# A nanobody against the strands and loops of an IS110 family transposase

A glutamine stands out in this site on an IS110 family transposase from Lactobacillales, a polar residue on strands otherwise rich in valine, leucine and isoleucine. The structures and binding effects described here were computed, and however credible, none was measured.

Target sequence, possibly a single domain: MSIVFGIDVSSRDSSVCVLQSGATREYKITNDTIGFKTLLIDLKEYAEHPQIILEATGVYSRRITRFLDEYDYDYVLLNPLERVWIL

Starting nanobody: QVQLVETGGGLVQPGGSLRLSCTASGFTVDDRIMTWYRQAPGKQRELVAVIVSDESRTNYTDSVRGRFTISRDNTKNMVYLQMNSLKPEDTAVYYCNVMGYRSWGQGTQVTVSS

Folding the sequences together gives this model.
């Protein structure tokens, strides 16, 4: 069963929603090394190929996309106008 | 091993239509979010469309919204992109992708020119 991480990226923090088997859980992280490490621990605990959807303006996404690229995670980046209603 | 094969590209006049197909093998697409990307010469690859596993939700980049339609057939392990009202700026190599995998096919060339 695949898992989906929906991440709503703001300037200072990001809201993470994890969907697995029809159930959801949510938490917040800071957009820095500490918050990204929390996300990484969560990502590593699940499947090798988690599905990650980011909703952000281009400028605010830079730190989190650099982090995800560094750890070789695949993601889809959506504009805020495209809405993250997939979850 | 994950493989993606894109077909259906070609040369078309402005205002025309094309239907792209993506055949996935080495895995089932049933519970995966599927995407289409495109890359024009000298440009970075950009998202075009995304579709959830049960087809209930889709999303598109603004430049193609209302003109392109992503769809899927999980029984055939396929994803489609219907492209209508094509413009010269839609000229690119189009790629499908399975979210969570960093495997790309060769893509299919779409050229919109008079």

Numbering is sequential along each chain, without an antibody scheme. In the starting model, that glutamine, target Gln51, met the binder's CDR1 and CDR3 loops. CDR2 lay against target Trp85 and Ile86, while CDR3 also reached an acidic patch formed by target Asp69, Asp72 and Asp74.

## CDR3 and CDR2 on the flanks of the site

The variant S53Q/Y101R ranked worse than the start. Binder Ser53 had lacked a steady partner, whereas Tyr101 had rested on target His49. The variant could not be placed reliably, leaving the loss unexplained.

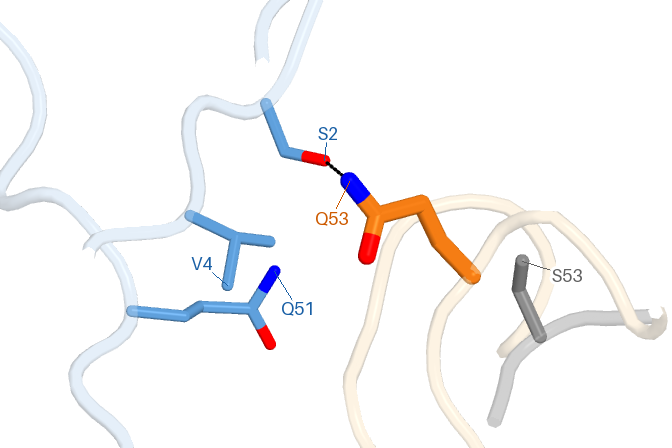
S53Q, with the old side chain in gray, the new in orange, and target Ser2, Val4 and Gln51 in blue. Throughout, dashed lines are the polar contacts of just the one model drawn; the text counts only contacts that most of the models share.

With M99D/Y101R/R102K, predicted binding improved, and this became the current lead. Binder Met99 had covered target Gln51, Ile52, Ile53 and Val76; Asp99 instead formed a backbone hydrogen bond with target Tyr75. Binder Arg101 made a salt bridge to target Asp74, perhaps offsetting the like charge of Asp99 nearby, while Lys102 lost the arginine's hold on the acidic patch. Binder Thr35 and Leu47 also settled onto target Val76 and Leu78, respectively. No single edit could be credited.

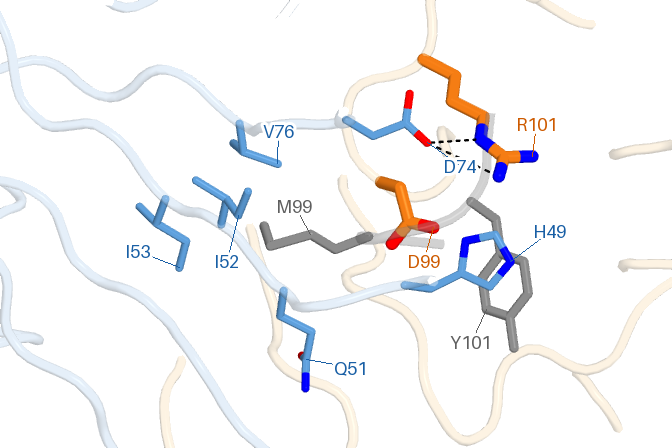
M99D/Y101R with target His49, Gln51, Asp74 and Val76.

D54T/N59Y brought a further predicted gain and was carried forward. Binder Thr54 lay against target Leu19, where the aspartate had only grazed target Ser2. Binder position 59 exchanged a hydrogen bond to the backbone of target Glu82 for contact with target Leu78 and Pro80, a nonpolar surface that plausibly suited an aromatic ring.

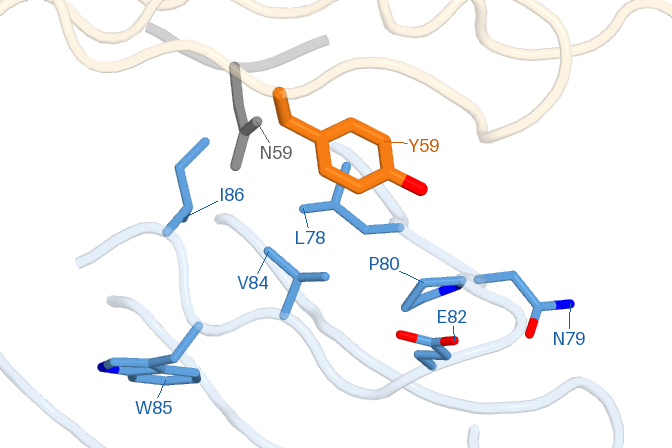
N59Y with target Leu78, Pro80, Glu82 and Val84.

## The face over the target's strands

Predicted affinity fell sharply with D31E/V50A/G100D. Binder Asp31 had hydrogen-bonded through its backbone to target Gln51, and Val50 and Gly100 had lightly touched the surface around target Val76. No dependable pose emerged, although another carboxylate near target Asp74 may have been unfavorable.

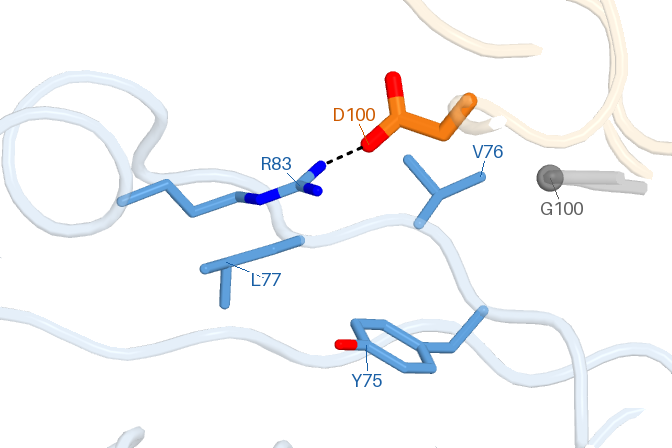
G100D with target Tyr75, Val76, Leu77 and Arg83.

V50P/D99L/G100P ranked far worse than the current lead. All three binder residues had made only glancing contacts, and the variant's placement was uncertain. Proline restricts the backbone and removes an amide hydrogen, so the binder's own conformation may have suffered.

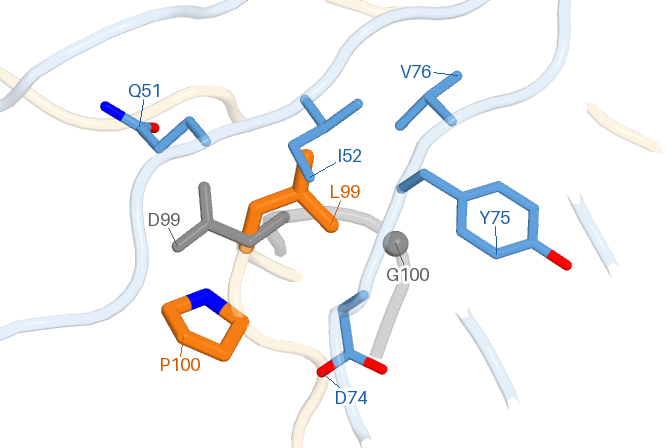
D99L/G100P with target Gln51, Asp74, Tyr75 and Val76.

D31L/V50H/K102L produced a large predicted loss. In the current lead's model, binder Lys102 formed salt bridges with target Asp69 and Asp74, which leucine could not replace. Binder His50 would also have brought a polar ring toward nonpolar strands, but there was no trustworthy pose to support either explanation.

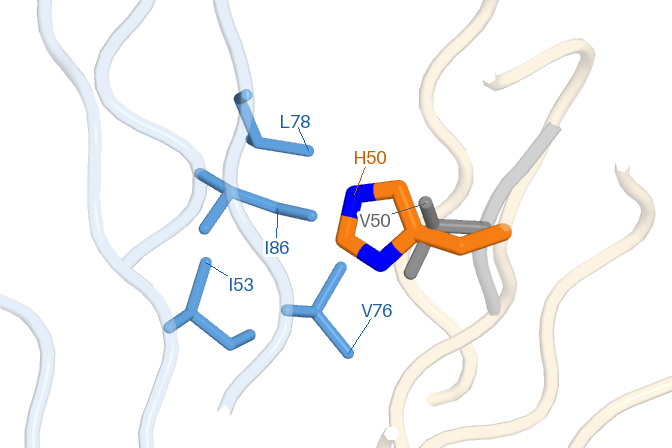
V50H, overlaid on the lead's pose, with target Ile53, Val76, Leu78 and Ile86.

R32L/I33S/T54D was predicted to bind far worse. Binder Arg32 had contributed little contact, but Ile33 had sat against target Gln51 and Ile53, and Thr54 against target Leu19. Serine and aspartate probably weakened that packing, although the new contacts could not be established.

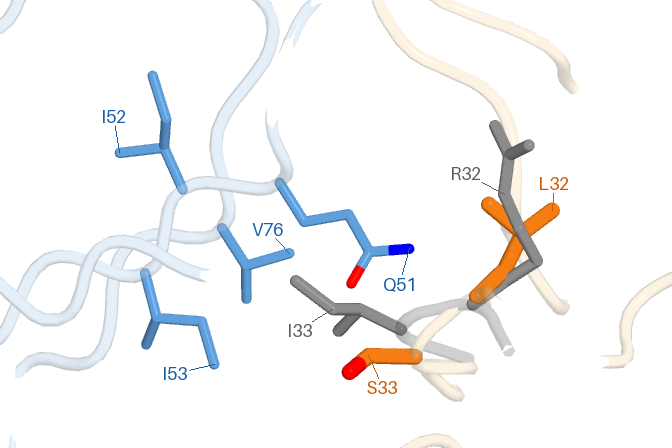
R32L/I33S, overlaid on the lead's pose, with target Gln51, Ile53 and Val76.

For V50F/S53G, predicted binding was greatly reduced. Binder Phe50 pressed against target Ile53, Val76 and Leu78, making more contact than valine had, while Gly53 had no steady partner. However, binder Thr35 lost target Val76, and binder Asp62 approached the like charge of target Glu82. The ring may have gained its contacts at the expense of the surrounding fit.

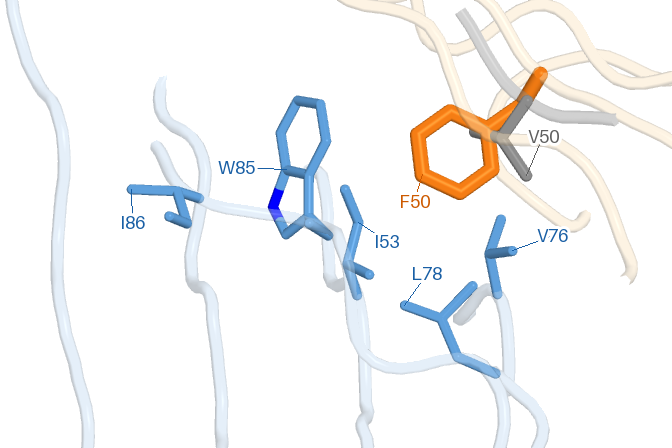
V50F with target Ile53, Val76, Leu78 and Ile86.

T35F/S53Y/R101N also ranked far worse. Binder Thr35 had contacted target Val76, Arg101 had lain against target Asp74, and Ser53 had brushed target Gln51. Crowding by the rings or loss of the positive charge could have been responsible, but the complex was too uncertain to tell.

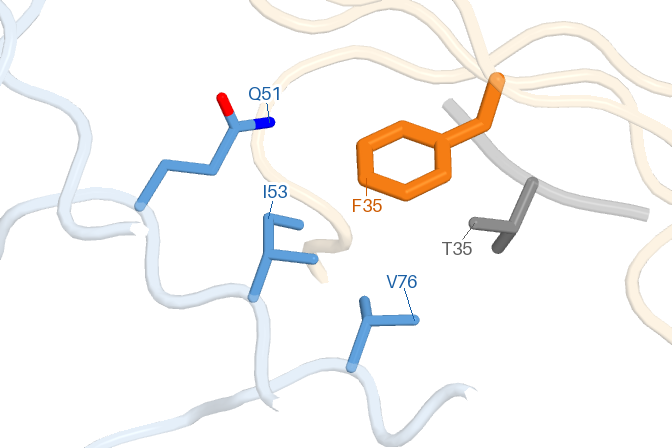
T35F with target Gln51, Ile53 and Val76.

## The loops around target Gln51

Predicted affinity rose with S53Q/T54V/S56D, which became the current lead. Binder Gln53 hydrogen-bonded to target Gln51, which the shorter serine had scarcely reached in the preceding lead. Binder position 54 moved from target Leu19 to Leu87, a suitable partner for valine. Binder Asp56 made no steady contact, and Arg101 loosened from target Asp74. S53Q had earlier accompanied a loss, so its own contribution remained unclear.

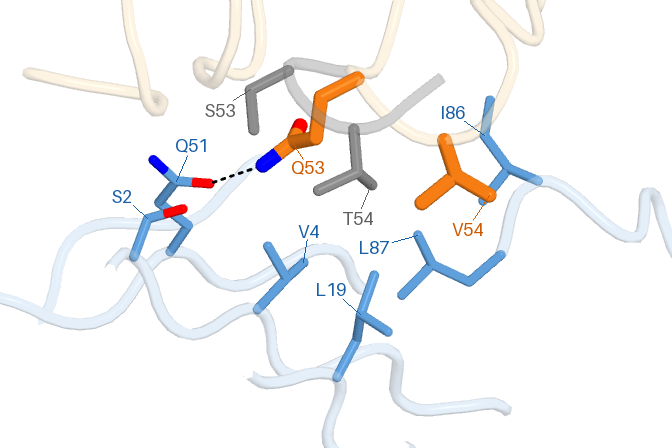
S53Q/T54V with target Leu19, Gln51, Ile86 and Leu87.

I33V/Y59D gave a large predicted loss against this new lead. Binder Val33 retained the isoleucine's packing partners, but Asp59 only skimmed target Leu78 and Arg83, whereas tyrosine had covered target Leu78, Pro80 and Val84. Replacing a ring with a charge on this nonpolar patch seemed the likelier cause.

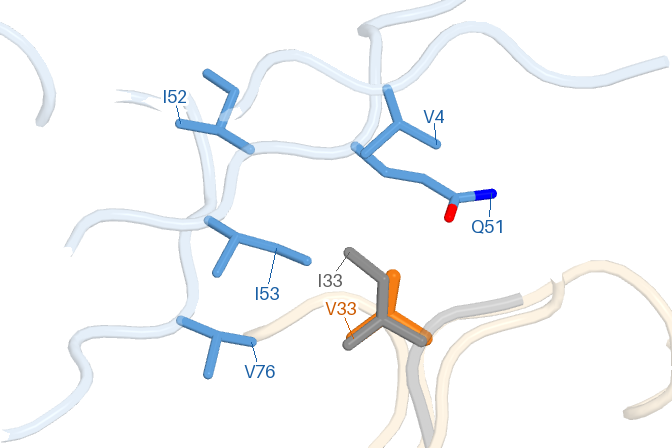
I33V with target Val4, Gln51 and Ile53.

With I33Y/K102G, predicted affinity dropped steeply. The edits removed the salt bridge from binder Lys102 to target Asp74 and enlarged the side chain facing target Gln51 and Ile53. Either could have mattered, and no reliable pose distinguished them.

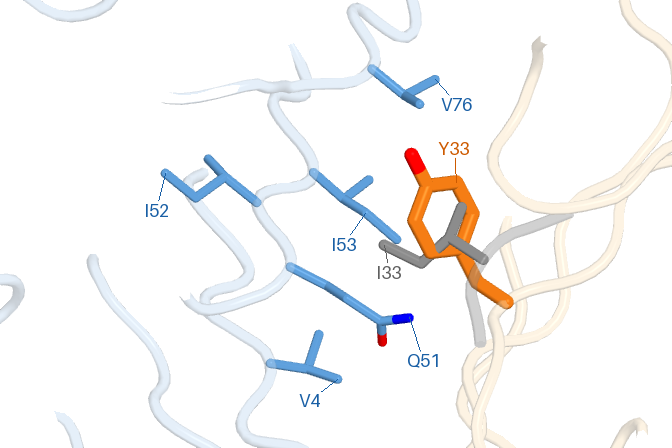
I33Y with target Gln51, Ile53 and Val76.

I33L/T58L/K102W was predicted to bind much worse. Binder Leu33 kept the old partners and added target Val76, while Leu58 lost a faint contact with target Ile86. Binder Trp102 could not maintain the salt bridge to target Asp74, and Tyr59 slipped off target Pro80. These losses may have outweighed the added packing.

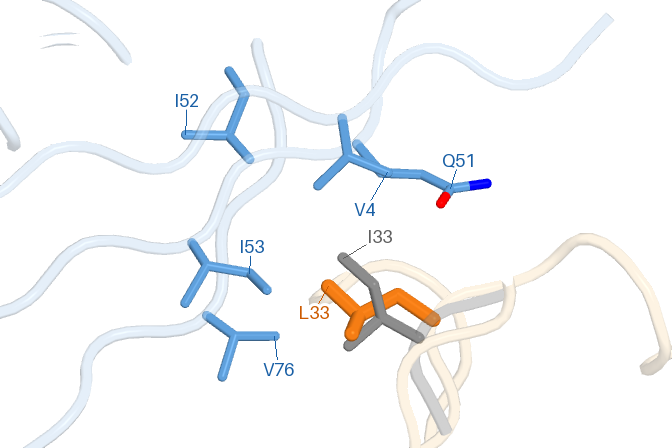
I33L with target Gln51, Ile53 and Val76.

T35V/T58R/D99A ranked far below the current lead. Binder Thr35 had rested on target Val76 and Asp99 on target Gln51, while Thr58 had hardly touched the target. The variant had no well-defined placement, and the old contacts did not explain so large a loss.

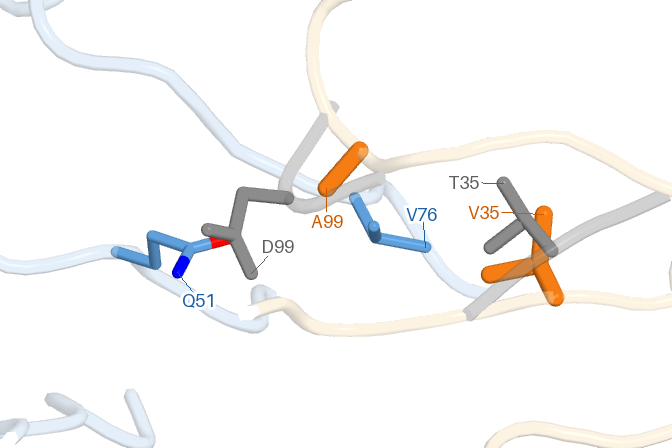
T35V/D99A with target Gln51 and Val76.

R32F/I33T/R57N strongly reduced predicted binding. Binder position 32 remained marginal, and Thr33 hydrogen-bonded to target Gln51 but gave up the isoleucine's packing. Binder Asn57 lost both the arginine's contact with target Ile86 and its hydrogen bond to the backbone of target Leu87. The new polar contacts apparently did not compensate.

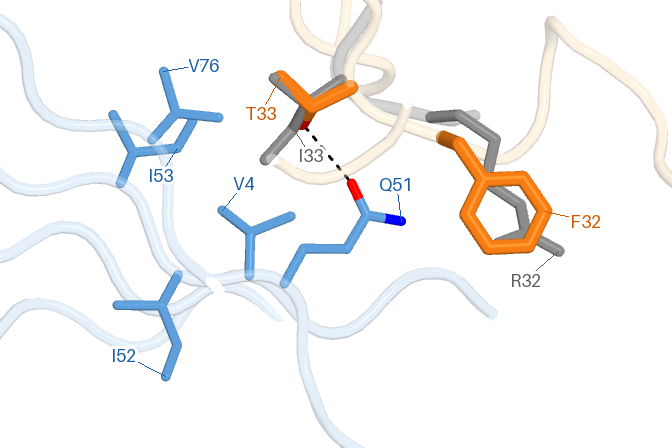
R32F/I33T with target Val4, Gln51 and Ile53.

## The target segment from Asp74 to Val84

Y59N/D99M/R101G led to a large predicted loss. Binder Met99 packed broadly, from target Gln51 across to Val76, but the pose shifted and binder Gln53 lost its hydrogen bond. Binder Asn59 kept target Leu78 and bonded to target Glu55, yet no longer covered Pro80 or Val84; binder Gly101 had no steady partner. Richer contact at one position again accompanied a poorer ranking.

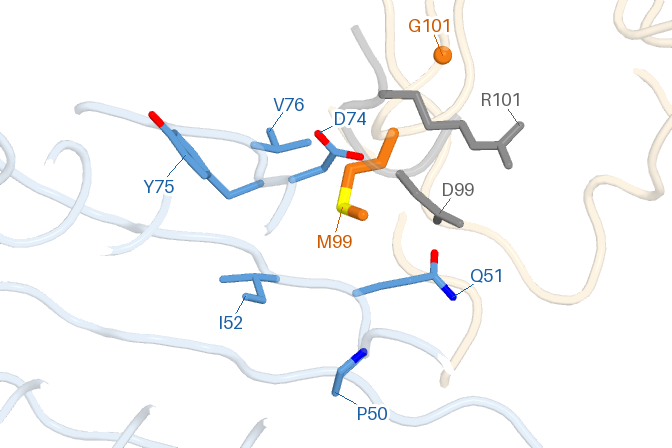
D99M/R101G with target Gln51, Ile52, Asp74, Tyr75 and Val76.

For D31N/V52N/G100D, predicted affinity fell markedly. Binder Val52 had made a nonpolar contact with target Ile86, for which asparagine was less suited. As in the earlier G100D variant, no pose could be trusted, so repulsion from target Asp74 remained a conjecture.

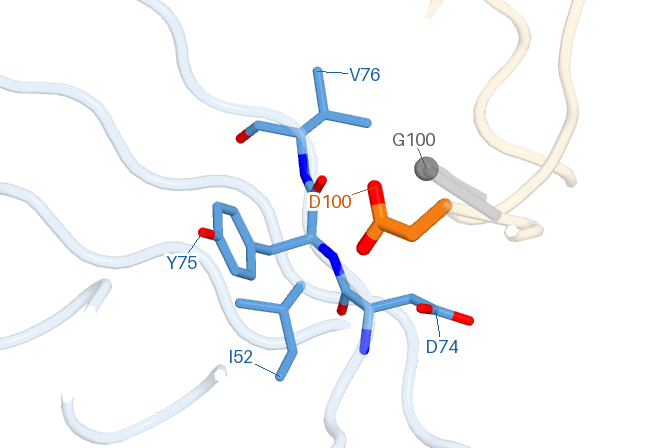
G100D, overlaid on the lead's pose, with target Asp74, Tyr75 and Val76.

R32N/Y59S ranked worse than the current lead. Binder Asn32 turned a glancing contact with target Gln51 into a hydrogen bond. Binder Ser59 bonded to the backbone of target Glu82 and kept target Val84, but left Leu78 and Pro80, suggesting that the added hydrogen bonds were worth less than the tyrosine's packing.

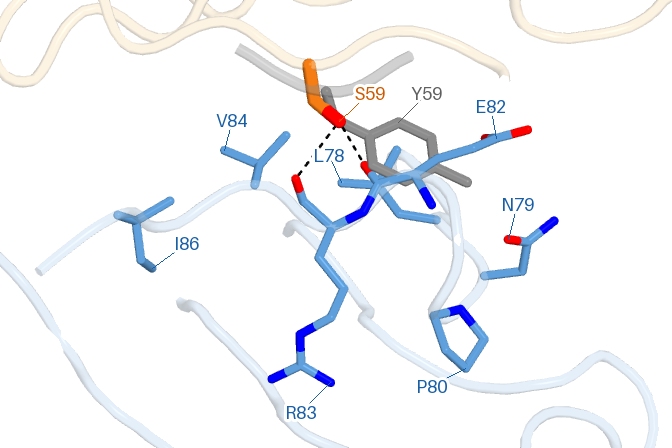
Y59S with target Leu78, Pro80, Glu82 and Val84.

## The interface as a whole

The best design combined M99D/Y101R/R102K, N59Y and S53Q/T54V/S56D, with valine superseding the earlier D54T edit. It ranked far better than the start, and its interface was predicted with confidence.

Final nanobody: QVQLVETGGGLVQPGGSLRLSCTASGFTVDDRIMTWYRQAPGKQRELVAVIVQVEDRTYYTDSVRGRFTISRDNTKNMVYLQMNSLKPEDTAVYYCNVDGRKSWGQGTQVTVSS

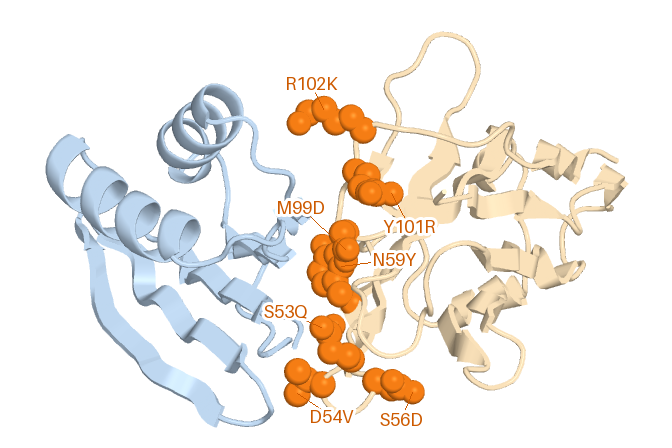
The final complex, with the target in pale blue, the binder in pale orange and side chains that differ from the start as orange spheres.

Because every variant carried several edits, preferences at single positions remained inferences. Over the strands, the predictions favored moderately sized binder side chains: Ile33 on target Gln51 and Ile53, Thr35 on target Val76, and Leu47 on target Leu78. Target Gln51 also took hydrogen bonds from binder Gln53 and the Asp31 backbone, with binder Asp99 alongside.

On the flanks, they favored an aromatic binder residue, Tyr59, across target Leu78, Pro80 and Val84. Target Ile86 and Leu87 were best met by the binder's nonpolar Val52 and Val54 and its long, hydrogen-bonding Arg57, and target Asp74 by a positive charge such as binder Lys102.

The predictions disfavored variants that replaced binder Ile33, Val50 or Gly100, put a small polar residue at position 59, or removed the positive charge at 101 or 102. Extra packing at one position did not improve predicted binding when established contacts across the interface were given up for it.